The starting design was a 112-residue nanobody (VHH) set against a DUF7684 family protein from Parvularcula marina, possibly a single domain of it. Every structure and binding outcome described here was computed, and none was measured. Residues are numbered sequentially along each chain, without an antibody numbering scheme.

Target: MDQLEYFHLPPGGTPPELSCQQPFAAVVVIKADISAEWRRSVSRWLVQSGCLYMMAWGTESSAWDDSVDHANLEAFDYDEIPDEHLVMTTWHDNEPLEDVLWFATNSLEHPVRKIARLILIDISTQERRIEIMNSIARSAD

Starting nanobody: EVQLVESGGGLVQAGGSLRLSCVASGIIISKYPMAWYRQPPGNERDWVATIFGRGTAYADSVKGRFTVSRDNAKNTLYLQMNSLEPEDTATYYCWDEYHRIWGQGTLVTVSS

Backbone model:
Amino acid sequence: MDQLEYFHLPPGGTPPELSCQQPFAAVVVIKADISAEWRRSVSRWLVQSGCLYMMAWGTESSAWDDSVDHANLEAFDYDEIPDEHLVMTTWHDNEPLEDVLWFATNSLEHPVRKIARLILIDISTQERRIEIMNSIARSAD
Amino acid sequence: EVQLVESGGGLVQAGGSLRLSCVASGIIISKYPMAWYRQPPGNERDWVATIFGRGTAYADSVKGRFTVSRDNAKNTLYLQMNSLEPEDTATYYCWDEYHRIWGQGTLVTVSS
């Protein structure tokens, strides 16, 4: 797994433009109230951009899990999703972010694809890059 | 303490069906990808199927014959195996990908 790339995404914002077309895994950190409609749009963006593994941490993380699963089905007209396009999802509401980051960097596997790129999407009203980078540093220890 | 306990293995004739169960404790299985692997005699463990959220994935050798599912109320993962062939003979293991925990395995023997 390559180094983690950080992106801040305020609620209602436009998802970042990713410079590489490689499959990627995403840690989605949610620390804000957001609408179901916007969550669906971000979930579609993740799937359409090549996300193959999404790990949701924080506020309503199980809803993000469901939303990405739905976006994956929707992308294939609710037919069978090809194995190489299946998006793995997890959700986390009771554990430290450091544990999720450790899993993402050390243990993450897709059943049929190699994932070389890991991004973190910080969904919050205020950018928290320093706080999050400290959590990333602790997960590496 | 996370534990996975498989059951439902046994001897079955080719063309038959079996349903395997994996009862989980110490985790909520709906939160994590759960998988079935199998280890044929004298071989390494092979991936069979994974379930996560609403999605499933299958190895090519079992597509159309096996179905993975779960009952969240019982915290139990299932593998429905139909149209069994002698090559399906193996010890079947339940796998929690996030916690990296294996079950103890349940033996399936398919005779011709």

The nanobody lay along the target strand running from Val87 to His92. In CDR1, Lys31 packed against target Trp91, shared a backbone hydrogen bond with it and formed a salt bridge with Asp93. Binder Tyr32 rested on target His92, and Pro33 on target Met88 and Thr90. CDR2 and CDR3 met this strand and its surroundings, while framework Trp47 covered target Pro111 and Val112 and framework Lys63 paired with target Asp83. This design was the first baseline, the best so far against which a variant was judged.

## Variant 1

The nanobody received leucine in place of Phe52 and phenylalanine in place of Tyr98. Phe52, in CDR2, had lain against target Leu86, Val87 and Met88. Tyr98, in CDR3, had touched target His92 and Phe103 and hydrogen-bonded to Glu95. The predicted effect was negative, and no reliable pose emerged. Losing the tyrosine hydroxyl may have mattered, but the mutations were not separated.

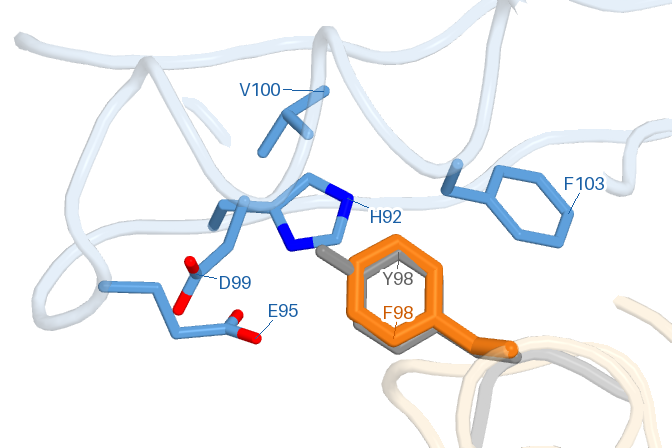
Phenylalanine in place of Tyr98 near target His92, Glu95 and Phe103, with the old side chain gray, the new one orange and target residues blue. Only one of the repeated predictions is pictured each time, with dashes for its possible hydrogen bonds; the text counts only contacts that most of the models share.

## Variant 2

This variant carried methionine in place of Lys31, the CDR1 residue that engaged target Trp91 and Asp93. It was predicted to impair binding, and the complex could not be modelled with confidence. Methionine offers similar length and the same backbone bonding but no charge, so the missing salt bridge was the likely cause.

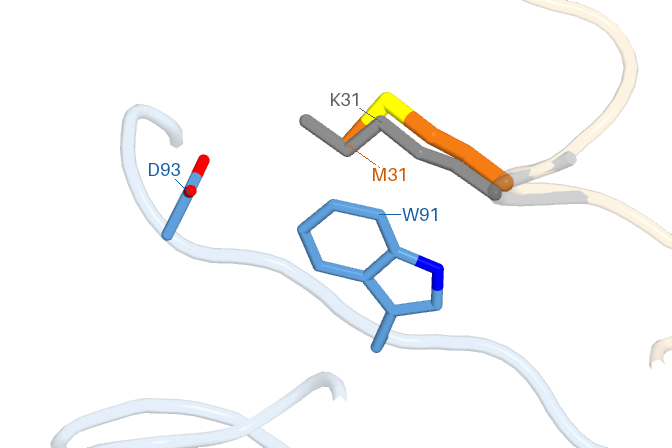
Methionine in place of Lys31, beside target Trp91 and Asp93.

## Variant 3

Leucine in place of Tyr58 came with methionine in place of Tyr98. Tyr58, in CDR2, had only grazed target Asp83, whereas Tyr98 met target His92, Glu95 and Phe103. The pair had a negative predicted effect and left the pose uncertain. Suspicion fell more on position 98, where both ring and hydroxyl were gone, though neither mutation was tested alone.

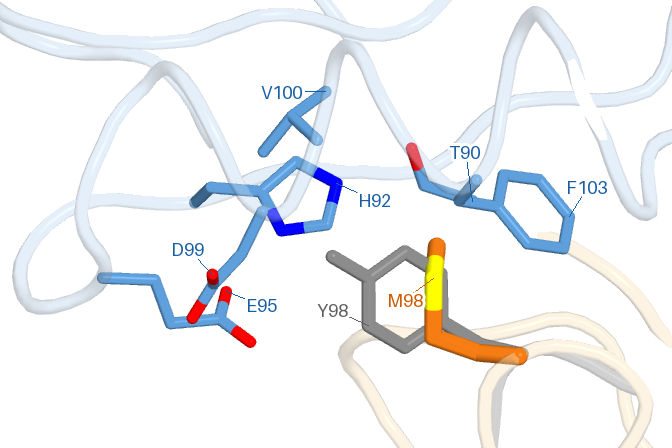
Methionine in place of Tyr98, among target His92, Glu95, Val100 and Phe103.

## Variant 4

CDR1 took tryptophan in place of Ser30 and tyrosine in place of Pro33. The serine had brushed target Trp91, and the proline had sat on target Met88 and Thr90. Together they were predicted to impair binding, with no dependable placement of the nanobody. Either large ring could have crowded a loop lying so close to the target strand.

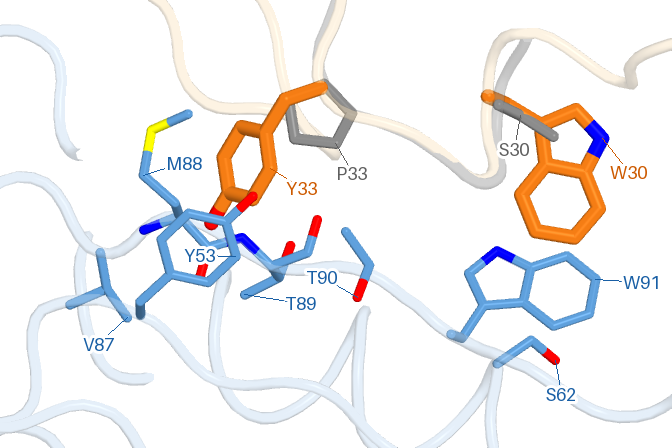
Tryptophan in place of Ser30 and tyrosine in place of Pro33, laid onto the earlier pose near target Met88, Thr90 and Trp91.

## Variant 5

The sole mutation was asparagine in place of Arg54, a CDR2 residue in light contact with Asp69 on a target helix. The predicted effect was negative, and the pose became unreliable. So faint a contact did not explain the result, although a short polar side chain might simply have reached the helix poorly.

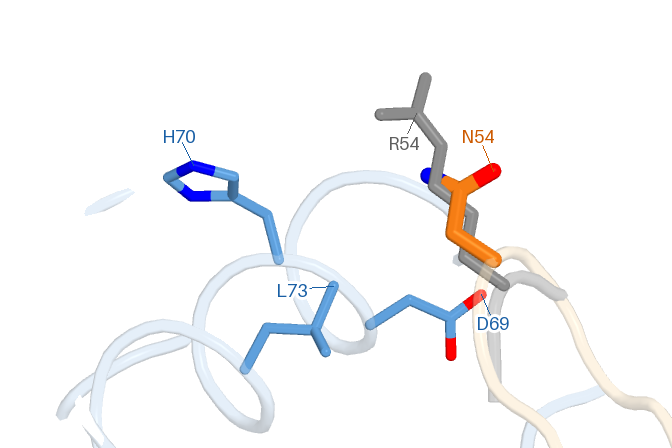
Asparagine in place of Arg54, with target Asp69, His70 and Leu73.

## Variant 6

Here the nanobody had methionine in place of Ala57 and aspartate in place of Glu97. Ala57, in CDR2, had touched target Pro111, and Glu97, in CDR3, had hydrogen-bonded to the backbone of target Glu109. The variant was predicted to improve binding and became the baseline.

Met57 spread over target Leu86, His110 and Pro111, while Asp97 bonded to target Tyr53 instead of Glu109. Binder Ser30 gained a backbone hydrogen bond to target Trp91, and Tyr98 bonded to the backbone of target Asp99. The shorter acid may have let CDR3 settle, but the added packing could also have contributed.

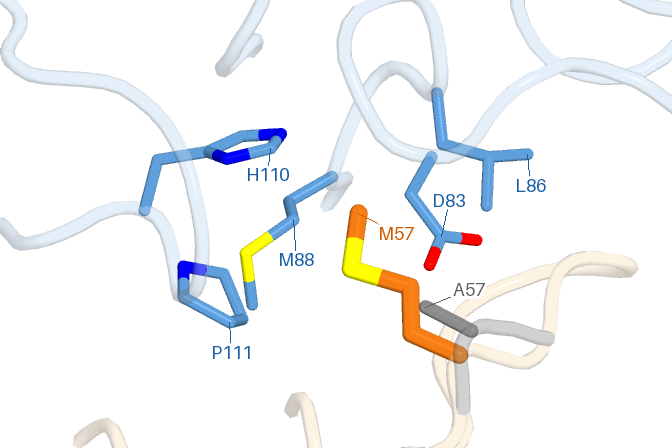
Methionine in place of Ala57, near target Leu86, His110 and Pro111.

## Variant 7

Threonine in place of Phe52 changed the CDR2 residue lying over target Leu86, Val87 and Met88. The predicted effect was strongly positive, and the mutation was carried forward.

Thr52 kept contact with target Leu86 and Met88 and hydrogen-bonded to the backbone of Thr89. Binder Tyr32 now reached target Thr90, Arg54 reached target Leu73 and Tyr98 reached target Val100, although the backbone bonds from Ser30 to target Trp91 and from Arg54 to target Asp69 disappeared. Threonine probably suited this strand because its hydroxyl could satisfy an exposed backbone group, which neither phenylalanine nor leucine can do, while its small size allowed a closer fit.

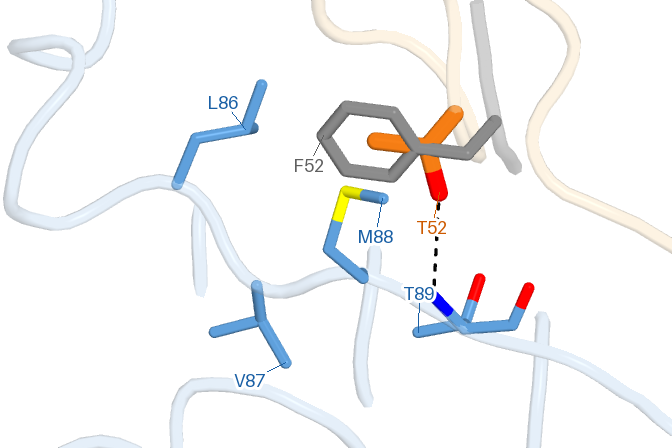
Threonine in place of Phe52, against target Leu86 through Thr89.

## Variant 8

Histidine in place of Met57 was combined with threonine in place of Arg100. Met57 had contacted target Asp83, Leu86, His110 and Pro111. Arg100, in CDR3, had leaned on target Ser107 and bonded to its backbone. This combination was predicted to impair binding severely.

His57 bonded to target Asp83 and still touched Leu86, but Thr100 made no lasting contact. Binder Arg54 regained its bond to target Asp69, yet Trp47 left target Pro111 and Val112, and Tyr32 left target His92. The new polar bonds apparently could not offset so much lost packing.

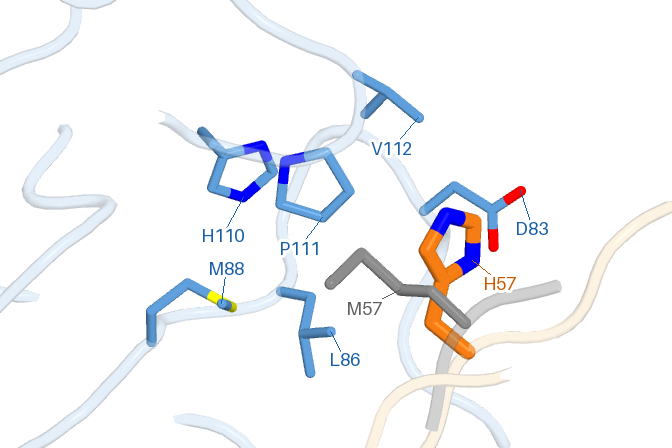
Histidine in place of Met57, with target Asp83, Leu86 and Pro111.

## Variant 9

CDR2 received phenylalanine in place of Arg54 and alanine in place of Met57, restoring the original residue there. Arg54 had rested on target Leu73, and Met57 on target Asp83, Leu86, His110 and Pro111. The predicted effect was positive, and both mutations entered the baseline.

Phe54 lay across Asp69, His70 and Leu73 of the target helix. Ala57 touched only target Asp83, to which binder Tyr58 gained a backbone hydrogen bond. A flat ring plausibly covered the helix better than arginine, while alanine may have let the backbone approach Asp83. Their separate contributions were unknown.

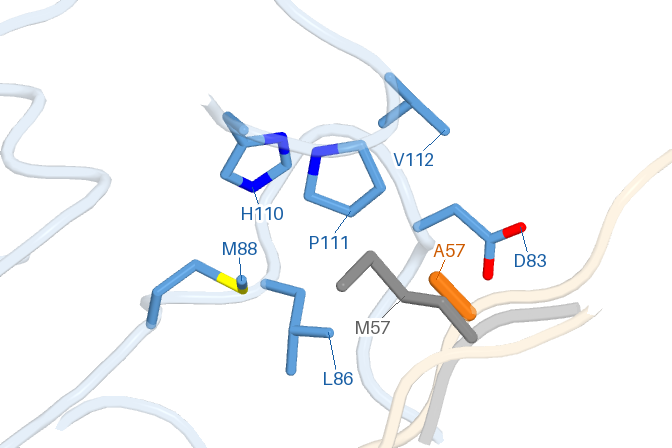
Alanine in place of Met57, near target Asp83, Leu86 and Pro111.

## Variant 10

The mutation was histidine in place of Arg100, which had lain on target Phe103 and Ser107 and bonded to the Ser107 backbone. The predicted effect was neutral, and the baseline stood. His100 kept only the packing on target Ser107, and binder Tyr98 lost touch with target Val100. The arginine's hydrogen bond therefore seemed dispensable.

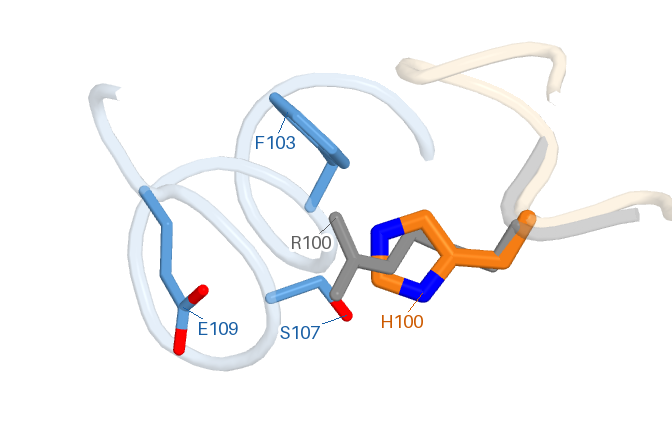
Histidine in place of Arg100, beside target Phe103 and Ser107.

## Variant 11

CDR3 was given valine in place of Asp97 and leucine in place of Tyr98. Asp97 had bonded to target Tyr53. Tyr98 had nestled among target His92, Glu95, Val100 and Phe103, bonding to Glu95 and the Asp99 backbone. The predicted effect was strongly negative, with no credible pose. Neither aliphatic side chain could make those hydrogen bonds, a likely explanation.

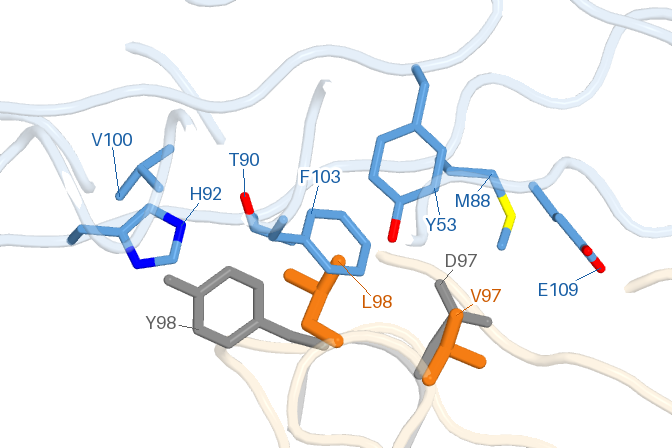
Valine in place of Asp97 and leucine in place of Tyr98, laid onto the earlier pose near target Tyr53, His92 and Phe103.

## Variant 12

Arginine in place of Phe54 accompanied leucine in place of Asp97. The ring had covered target Asp69, His70 and Leu73, and the acid had bonded to target Tyr53. The variant was predicted to impair binding greatly.

Arg54 touched only target Leu73, and Leu97 merely skimmed target Met88, Phe103 and Glu109. Binder Tyr32, Pro33 and Tyr58 also lost contacts with target Thr90, Thr89 and Asp83, respectively. Weakening two separate anchors probably loosened the whole interface.

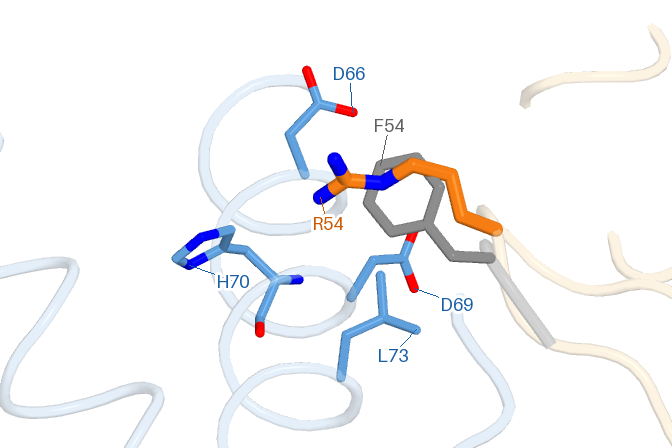
Arginine in place of Phe54, beside target Asp69, His70 and Leu73.

## Variant 13

This variant had threonine in place of Ser30, which grazed target Trp91, and lysine in place of Tyr58, whose backbone bonded to target Asp83. Predicted binding was essentially unchanged, and neither mutation was kept.

Thr30 lightly touched target Asp65 and Trp91, while Lys58 preserved the backbone bond. Binder Pro33 slipped off target Thr89, and Thr50 off target Pro111. The tolerance at position 58 probably reflected a contact that needed no particular side chain.

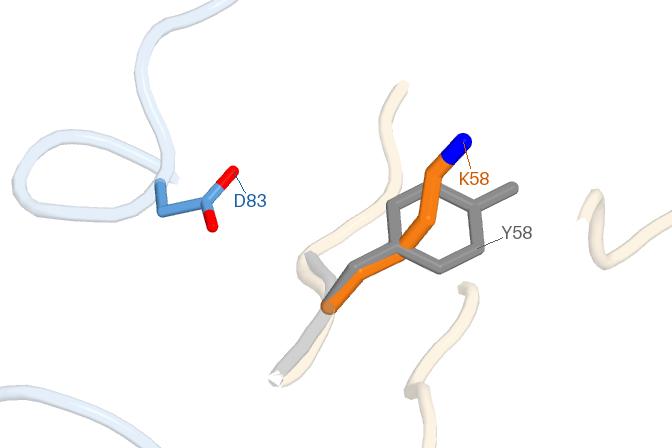
Lysine in place of Tyr58, next to target Asp83.

## Variant 14

Tyrosine in place of Thr50 was paired with arginine in place of Tyr98. Thr50, in CDR2, had sat against target Met88 and Pro111, and Tyr98 among target His92, Glu95, Val100 and Phe103. A large negative effect was predicted, and the pose was unresolved. Tyr50 may have been too bulky, or Arg98 a poor substitute for a ring despite the nearby acids.

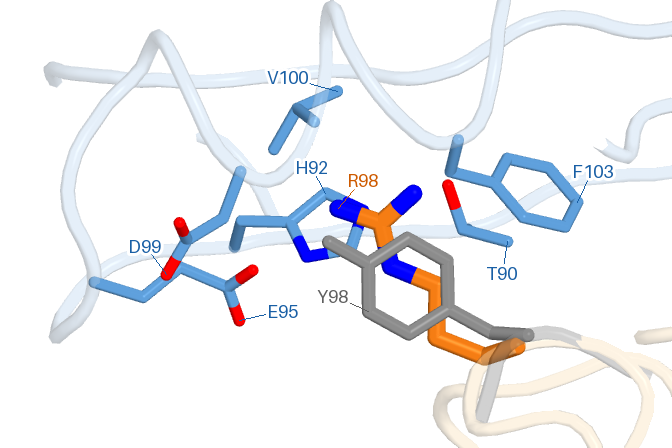
Arginine in place of Tyr98, laid onto the earlier pose among target His92, Glu95, Asp99 and Phe103.

## Variant 15

CDR1 carried leucine in place of Pro33, which had pressed against target Met88, Thr89 and Thr90. This single mutation was predicted to impair binding sharply and yielded no trustworthy pose. As with tyrosine earlier, a larger side chain may not have fitted, or the loop may have needed proline's rigidity.

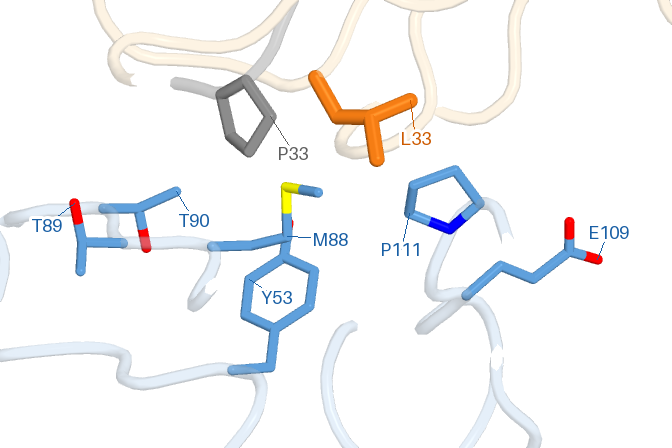
Leucine in place of Pro33, near target Met88, Thr89 and Thr90.

## What the predictions favored

The best design was variant 9, with threonine in place of Phe52, phenylalanine in place of Arg54 and aspartate in place of Glu97. Its interface was confidently modelled, and it was predicted to bind far better than the starting nanobody.

Final nanobody: EVQLVESGGGLVQAGGSLRLSCVASGIIISKYPMAWYRQPPGNERDWVATITGFGTAYADSVKGRFTVSRDNAKNTLYLQMNSLEPEDTATYYCWDDYHRIWGQGTLVTVSS

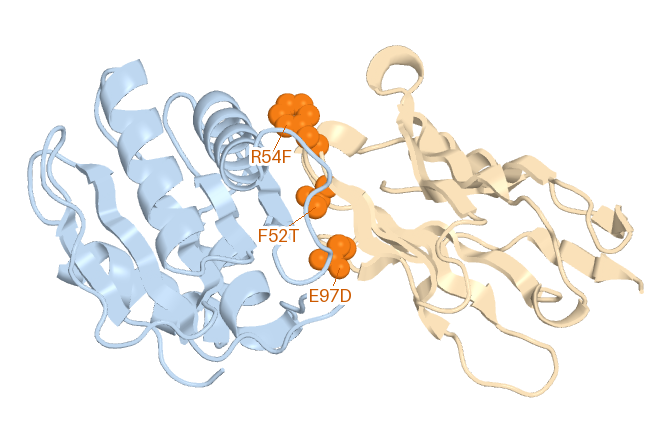
The final complex, with the target pale blue, the nanobody pale orange and side chains that differ from the start as orange spheres.

The predictions favored a close fit along the target's Val87 to His92 strand. Single mutations gave the clearest support to binder Lys31 opposite target Asp93, compact Pro33 against the strand, and small, hydroxyl-bearing Thr52 beside the backbone of target Thr89.

Paired mutations suggested an aromatic ring at binder position 54 for the helix bearing target Leu73, a short acid at 97 for target Tyr53, and tyrosine at 98 for the pocket around target His92, Glu95 and Phe103. Alanine sufficed at 57. Binder Tyr32, Trp47 and Lys63 also contributed contacts but were never varied, while positions 30, 58 and 100 each tolerated one substitution.

The predictions argued against removing the charge at binder position 31, enlarging 33 or placing asparagine at 54. With less certainty, they also disfavored bulky rings at 30 or 50, aliphatic residues at 97 and every tested replacement of Tyr98.